Mutating a minibinder against a Desulfatibacillum receiver domain protein

The target is a Desulfatibacillum protein with a response regulator receiver domain.

Target sequence: MPDYSILLVEDDYYIRNAIARDLQSRGYRVAAASGGEAALELLTVQSFDLVLTDLVMEQVGGLEVLKAAKTRSPDTMVIILTGYGKVSIAIEALRLGADDFLLKPAEPEEIHFRVKKCLQKREFRLRIRAYEEILPVCCECKKIRDDRGRESGAGDWMDLEDYLVEREKIKVDATLCPDCGG

Starting binder sequence: MTEEQKKKLFKILLEVVGEKMPGLKELSPDDFSIDEIEAAIAELLKLVKDDPDAYKEFVKKVKKQ

Modelled complex:
């Protein structure tokens, strides 16, 4: 299981500690910020896979944290966790690139589920983007080089069907095009 | 539109946009004033119109009514 890093931004001491301890017990690396200003400082010096932030905080709010996280890295997932459910603010968060929205109080299991789903979505998007940019194909035999977990160029060459099934978990349903069979 | 019709439209829009942000599906029209719902409908329609996949899903859900 990857060692995901989470920035938790929550100004309530008890809520912050409860969420941080629960996420840590599940194997996440958690940095906790007591407010938006502390969160902005952490975002300048560290990268995170996910930011879980309260929306309404003094001075620097969750929307500013959201902006900073997405500006630092568009691939950082951001979940808004707030006790205040104004729909206009939720729409603003969506326009700024928030990936999910949770109302407090949220059960620890629900928070974990949403974090896990966001991180799974992030991994899928990163995998697709890598294929769109570079897919090393042999121009003669049409095999694909699988460099995952290895230095670029050091991977084993494999058939496209095997690559899709084994590395991407895509089912391959063989058929004939009109030129070959029909 | 009646207040009931606005709430129904709002719920449909939340479901469609909620494909991108699942937490939106958990919002209830009964928790908001009609003025908030009207403003939200306008903003959500803008988001749906700019996304062809969302627009198709929106039309589909409206037709089920």
């Amino acid at each position: 299981m990857p060692d995901y890093s989470i920035l938790l931004v929550e100004d309530d001491y008890y809520i912050r500690n409860a969420i941080a301890r629960d996420l840590q017990s599940r194997g996440y690396r958690v940095a906790a910020a007591s407010g938006g200003e502390a969160a902005l400082e952490l975002l300048t010096v560290q990268s995170f896979d996910l930011v879980l932030t309260d929306l309404v905080m003094e001075q620097v709010g969750g929307l500013e944290v959201l902006k900073a996280a997405k500006t630092r890295s568009p691939d950082t997932m951001v979940i808004i966790l707030t006790g205040y459910g104004k729909v206009s603010i939720a729409i603003e968060a969506l326009r700024l690139g928030a990936d999910d929205f949770l109302l407090k109080p949220a059960e620890p299991e629900e928070i974990h589920f949403r974090v896990k789903k966001c991180l799974q979505k992030r991994e899928f998007r990163l995998r697709i983007r890598a294929y769109e940019e570079i897919l090393p194909v042999c121009c003669e035999c049409k095999k694909i080089r699988d460099d995952r977990g290895r230095e670029s160029g050091a991977g084993d060459w494999m058939d496209l069907e095997d690559y899709l099934v084994e590395r991407e978990k895509i089912k391959v349903d063989a058929t004939l095009c009109p030129d070959c069979g029909g | 539109m009646t207040e009931e019709q606005k709430k129904k439209l709002f719920k449909i829009l939340l479901e469609v946009v909620g494909e991108k942000m699942p937490g939106l599906k958990e919002l209830s029209p009964d928790d908001f004033s009609i003025d908030e719902i009207e403003a939200a409908i306008a903003e959500l329609l803008k988001l749906v119109k700019d996304d062809p996949d969302a627009y198709k899903e929106f039309v589909k859900k409206v037709k089920k009514q």

All structures and effects on binding described here are computed predictions, not measurements.

Round 1. Problem: The parent, meaning the best design so far, is initially the starting binder. Its Phe32 and Ala40 rest on target Val87, and its Leu47 on target Arg95. Is binding up, down or flat after p.Phe32Leu, p.Ala40Ile and p.Leu47Val? Solution: Down, by prediction, so the parent stays. The variant cannot be placed reliably on the target. The reshaped side chains may fit less well, but none can be blamed individually.

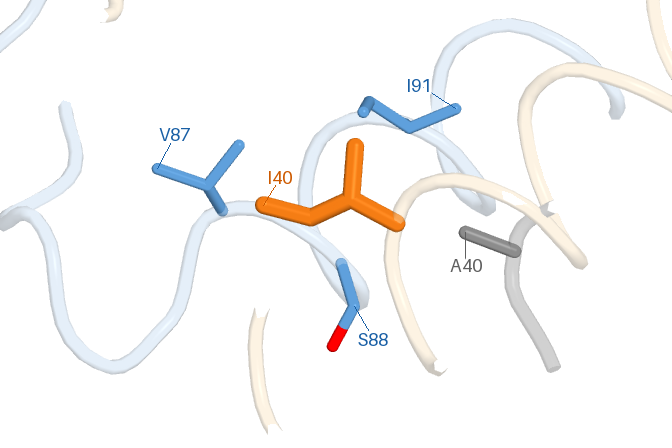
The p.Ala40Ile site, with the old side chain gray, the new one orange, and target Val87, Ser88 and Ile91 blue. Only one of the repeated predictions is pictured each time, with dashes for its possible hydrogen bonds; the text goes by what most predictions agree on, which may be fewer bonds.

Round 2. Problem: Binder Glu43, in helix 3, lies against target Ile91 and forms a salt bridge with target Arg95. Would p.Glu43Arg be expected to raise or lower binding? Solution: Lower it, most likely, and by a lot; the parent stays. No dependable bound arrangement emerges, plausibly because attraction to target Arg95 turns into repulsion.

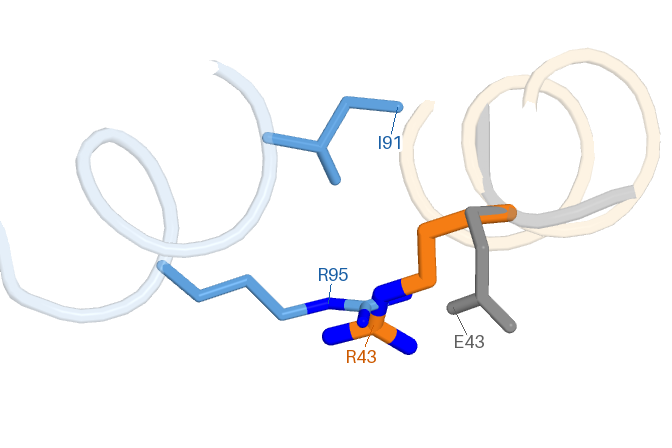
The p.Glu43Arg variant laid onto the parent's pose, with target Ile91 and Arg95.

Round 3. Problem: In binder helix 2, Leu24 grazes target Ala90 and Leu94, while Glu26 pairs with target Arg114 near the like-charged Glu110. Binder Leu45, in helix 3, has no lasting target contact. Do p.Leu24Phe, p.Glu26Leu and p.Leu45Lys disrupt association? Solution: No, predicted association is about the same, and the parent stays. Binder Phe24 packs against target Val87 and Phe101, Leu26 lacks the salt bridge, and Lys45 remains unengaged. Elsewhere, binder Lys20 and Leu27 gain packing, Phe10 and Pro22 lose it, and Glu43 nears target Glu92. Gains and losses may cancel.

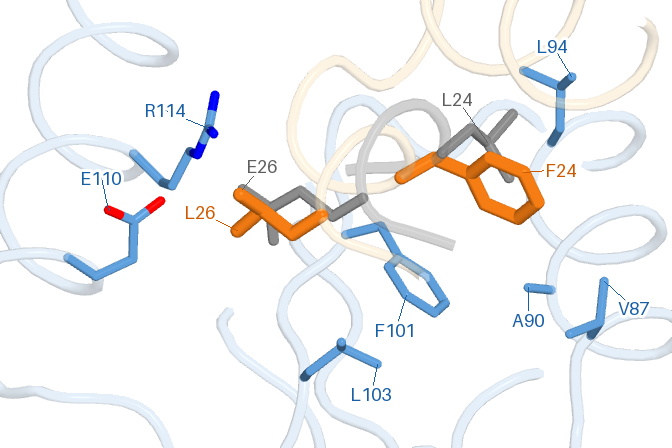
The p.Leu24Phe and p.Glu26Leu sites, with target Val87, Phe101, Glu110 and Arg114.

Round 4. Problem: Binder loop residue Met21 nestles against target Leu94, Ala98, Asp100 and Phe101. Binder Leu27, also in a loop, brushes target Val87, Phe101 and Leu103, and Glu36 in helix 3 skims target Lys86. How do p.Met21Arg, p.Leu27Lys and p.Glu36Pro look for binding? Solution: Poor; predicted binding deteriorates sharply, and the parent stays. The binder's placement becomes uncertain. Burying charges against largely nonpolar surface is probably costly, and proline may disturb the helix, but these effects cannot be separated.

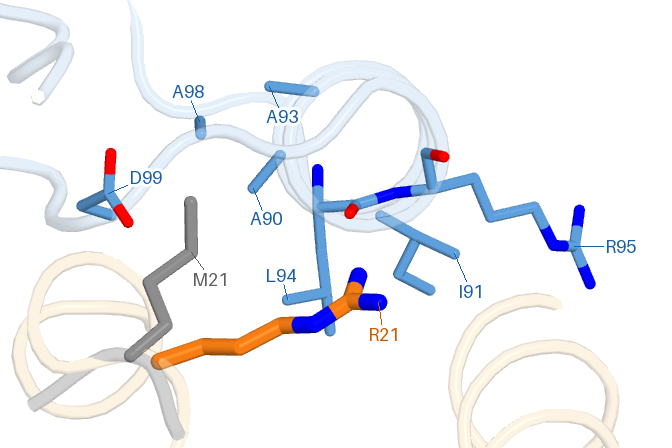
The p.Met21Arg site laid onto the parent's pose, with target Leu94, Arg95, Ala98 and Asp99.

Round 5. Problem: Binder Leu24 lightly contacts target Ala90 and Leu94, while binder Glu26 and Glu43 form salt bridges with target Arg114 and Arg95, respectively. Is binding up, down or flat after p.Leu24Glu, p.Glu26Asp and p.Glu43Gln? Solution: Far down, as modelled, so the parent stays. No convincing complex forms. Possible causes include a charge beside nonpolar residues at position 24, shorter reach at 26 and the lost charge at 43.

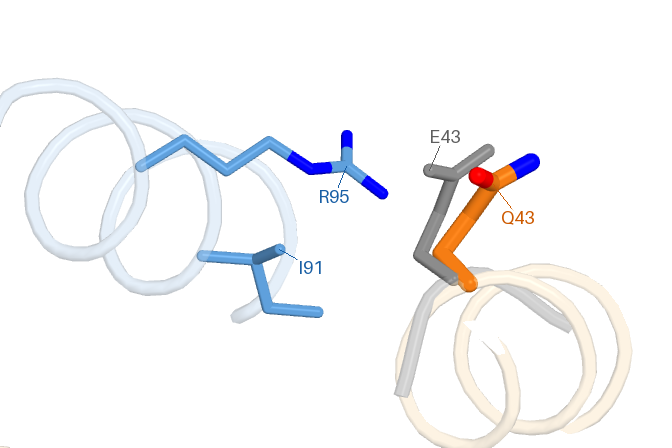
The p.Glu43Gln site laid onto the parent's pose, with target Ile91 and Arg95.

Round 6. Problem: Binder Phe32 sits in a loop against target Val87. Would p.Phe32Tyr be expected to raise or lower binding? Solution: Raise it, most likely, and this variant becomes the parent. Tyr32 keeps the packing and adds a hydrogen bond to the backbone of target Gly85. The added hydroxyl probably supplies a polar anchor without sacrificing the ring's contact.

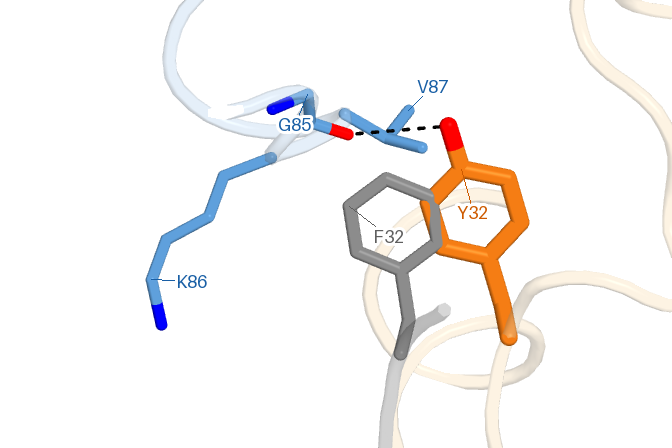
The p.Phe32Tyr site, with target Gly85, Lys86 and Val87.

Round 7. Problem: In binder helix 2, Pro22 rests on target Asp100, and Leu24 now meets target Phe101. Do p.Pro22Gln and p.Leu24Phe disrupt association? Solution: No, association is predicted to improve, and both carry forward. Binder Gln22 makes a backbone hydrogen bond to target Asp100 and lies against Arg114. Binder Phe24 reaches target Ala90, Ile91, Leu94 and Phe101. Its larger ring plausibly fills this hydrophobic patch better, although neither mutation is tested alone.

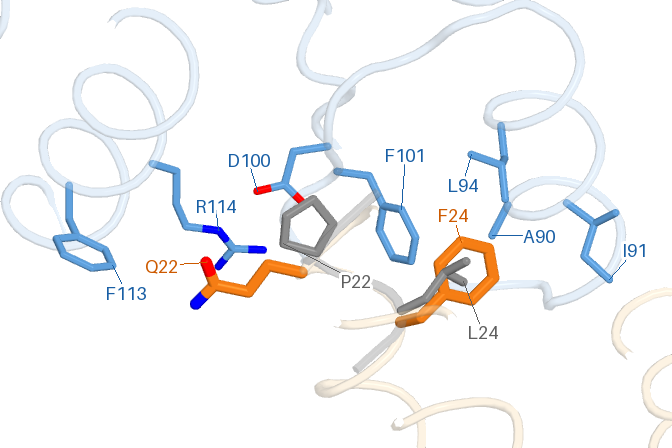
The p.Leu24Phe and p.Pro22Gln sites, with target Ala90, Ile91, Leu94, Asp100, Phe101 and Arg114.

Round 8. Problem: Binder Met21 contacts target Leu94, Ala98, Asp100 and Phe101; binder Gln22 engages target Asp100 and Arg114; and Ala40, in binder helix 3, touches target Val87. How do p.Met21Phe, p.Gln22Pro and p.Ala40Leu look for binding? Solution: Promising: computed binding improves, giving a new parent. Binder Phe21 meets target Leu94 and Asp99, the restored Pro22 meets target Asp100, and Leu40 spans target Val87 and Ser88. Binder Lys46 and Leu47 gain packing against target Arg95 and Leu94, respectively, and binder Asp50 forms a salt bridge with Arg95. Meanwhile, binder Phe10, Phe24 and Leu27 lose their respective packing with target Val87, Ala90 and Phe101. The larger side chains may together reseat the binder so that helix 3 engages more fully.

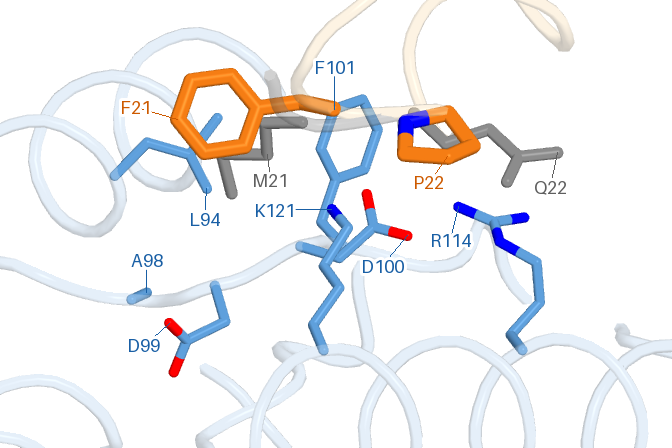
The p.Met21Phe and p.Gln22Pro sites, with target Leu94, Ala98, Asp99, Asp100, Phe101 and Arg114.

Round 9. Problem: Binder Asp53, in helix 4, makes no persistent contact with the target. Is binding up, down or flat after p.Asp53Glu? Solution: Flat, by prediction, and the parent stays. Glu53 is equally unengaged, so lengthening the side chain while keeping its charge presumably changes little.

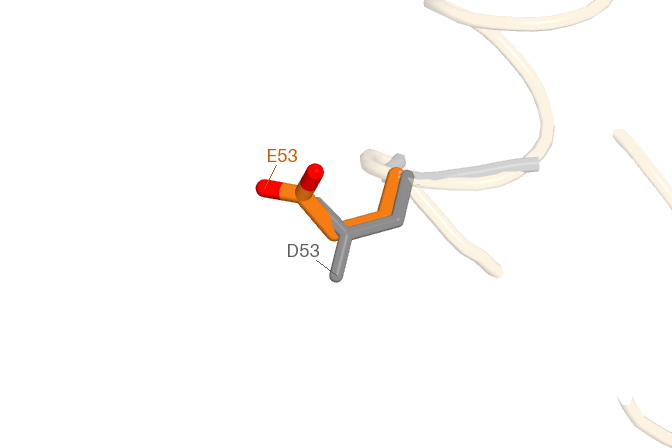
The p.Asp53Glu site, with no target residue near enough to draw.

Round 10. Problem: Binder Glu26 still lies near target Glu110, but no longer has its salt bridge to target Arg114. Would p.Glu26Gln be expected to raise or lower binding? Solution: Raise it, most likely, and the mutation is kept. Gln26 packs against target Leu103 and hydrogen-bonds to its backbone. The neutral amide probably relieves repulsion while offering a hydrogen bond donor that glutamate lacks.

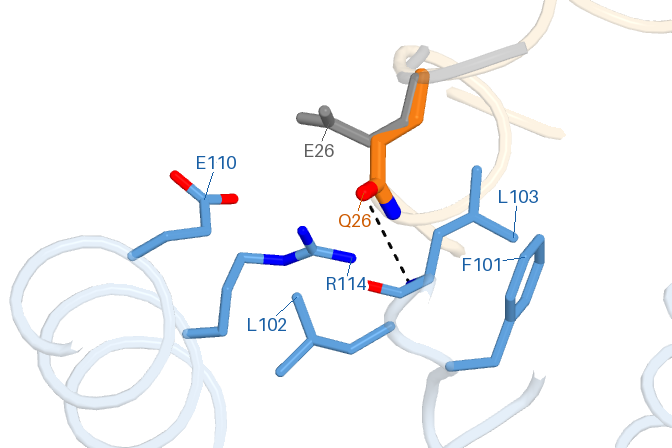
The p.Glu26Gln site, with target Leu103, Glu110 and Arg114.

Round 11. Problem: Binder Tyr32 now only grazes target Tyr84 and Val87. Does p.Tyr32Phe disrupt association? Solution: No, modelled association is essentially unaffected, and the parent keeps Tyr32. Phe32 rests against target Tyr84. The earlier hydrogen bond to target Gly85 is already absent in this parent, which may explain why the hydroxyl is now dispensable.

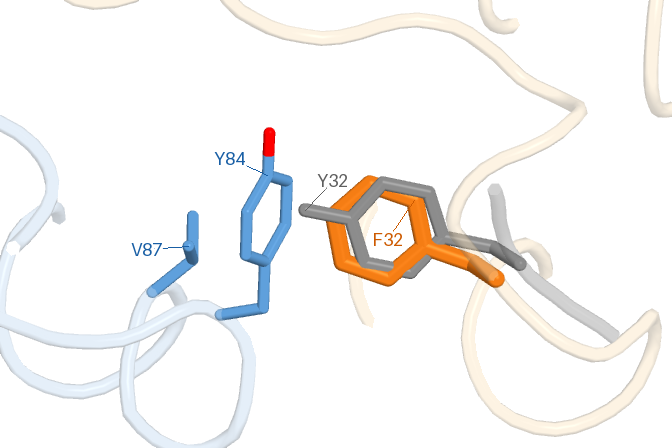
The p.Tyr32Phe site, with target Tyr84 and Val87.

Round 12. Problem: Binder Phe24 sits among target Ile91, Leu94 and Phe101, binder Gln26 bonds to the backbone of target Leu103, and binder Asp50 pairs with target Arg95. How do p.Phe24Tyr, p.Gln26Met and p.Asp50Met look for binding? Solution: Poor; predicted binding deteriorates greatly, and the parent stays. The complex is too uncertain to assign contacts. The methionines cannot reproduce the two polar interactions, and a hydroxyl may be unwelcome in the hydrophobic patch, so all three could contribute.

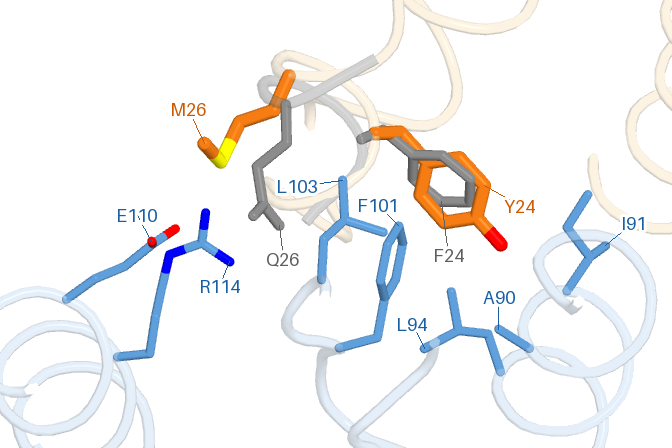
The p.Phe24Tyr and p.Gln26Met sites, with target Ile91, Leu94, Phe101 and Leu103.

Round 13. Problem: In binder helix 3, Glu43 now just packs against target Ile91, while Leu47 covers target Ile91, Leu94 and Arg95. Is binding up, down or flat after p.Glu43Asp and p.Leu47Phe? Solution: Far down, as computed, so the parent stays. Both new residues retain those partners. Binder Asp43 adds a hydrogen bond to target Ser88, while binder Leu40 loses its packing there. The contacts do not explain so large a drop.

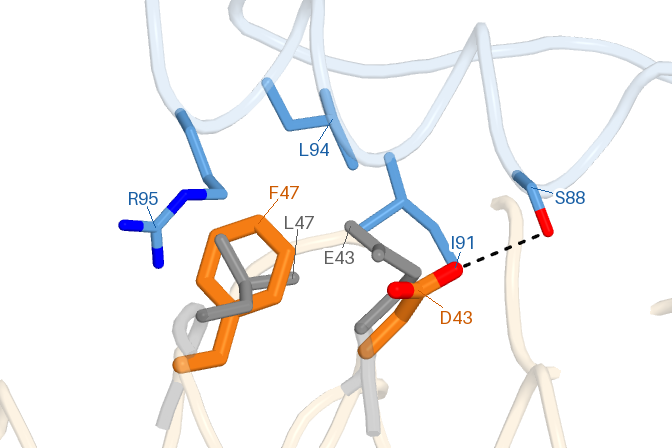
The p.Leu47Phe and p.Glu43Asp sites, with target Ser88, Ile91, Leu94 and Arg95.

Round 14. Problem: Binder Gln26 holds target Leu103 through packing and a hydrogen bond to its backbone. Would p.Gln26Met alone be expected to raise or lower binding? Solution: Lower it, most likely, and the parent stays. Met26 only brushes target Leu103 and Arg114. Since methionine is also neutral, glutamine's advantage appears to involve its amide's hydrogen bond as well as any relief from repulsion.

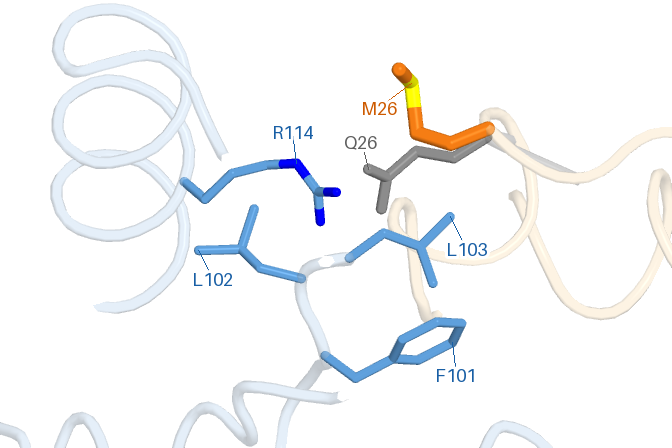
The p.Gln26Met site, with target Phe101, Leu102, Leu103 and Arg114.

Round 15. Problem: Binder Lys46, in helix 3, lies against target Arg95. Does p.Lys46Gly disrupt association? Solution: Yes, predicted association weakens, and the parent stays. Gly46 scarcely reaches Arg95, and binder Leu47 loses its packing against target Ile91. Lysine's long side chain probably provides useful contact despite the like charges, and glycine may also loosen the helix.

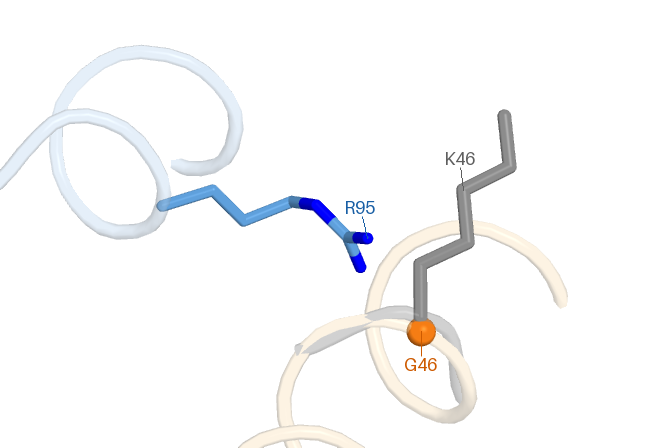
The p.Lys46Gly site, with target Arg95.

The best design comes from round 10 and is predicted to bind far better than the start, with a confidently modelled interface. It carries p.Met21Phe, p.Leu24Phe, p.Glu26Gln, p.Phe32Tyr and p.Ala40Leu.

Final binder sequence: MTEEQKKKLFKILLEVVGEKFPGFKQLSPDDYSIDEIEALIAELLKLVKDDPDAYKEFVKKVKKQ

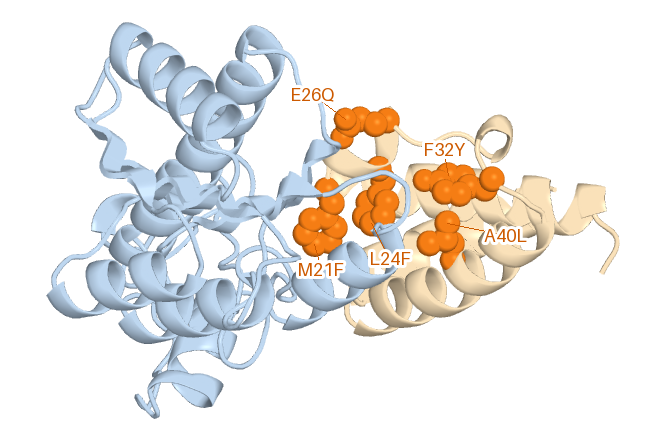
The whole final complex, with the target pale blue, the binder pale orange, and side chains that differ from the start as orange spheres.

The predictions favor hydrophobic coverage of target Val87, Ile91, Leu94 and Phe101, supplied by binder phenylalanines at 21 and 24 and leucines at 27, 40, 44 and 47. Around this core they favor matched polar groups: a neutral amide at binder 26 for the backbone of target Leu103, and backbone hydrogen bonds from binder Lys20 and Gly23 to target Lys121 and Asp100. Target Arg95 is met by a long side chain at binder 46 and an acid at 50, though that acid is never tested alone. Glutamate remains the preferred residue at binder 43, while either tyrosine or phenylalanine serves at 32 in the final setting.

The predictions disfavor arginine at binder 43, methionine in place of glutamine at 26, and glycine at 46. On the weaker evidence of combined mutations, they also argue against charges at binder 21, 24 or 27, and against pairing aspartate at 43 with phenylalanine at 47.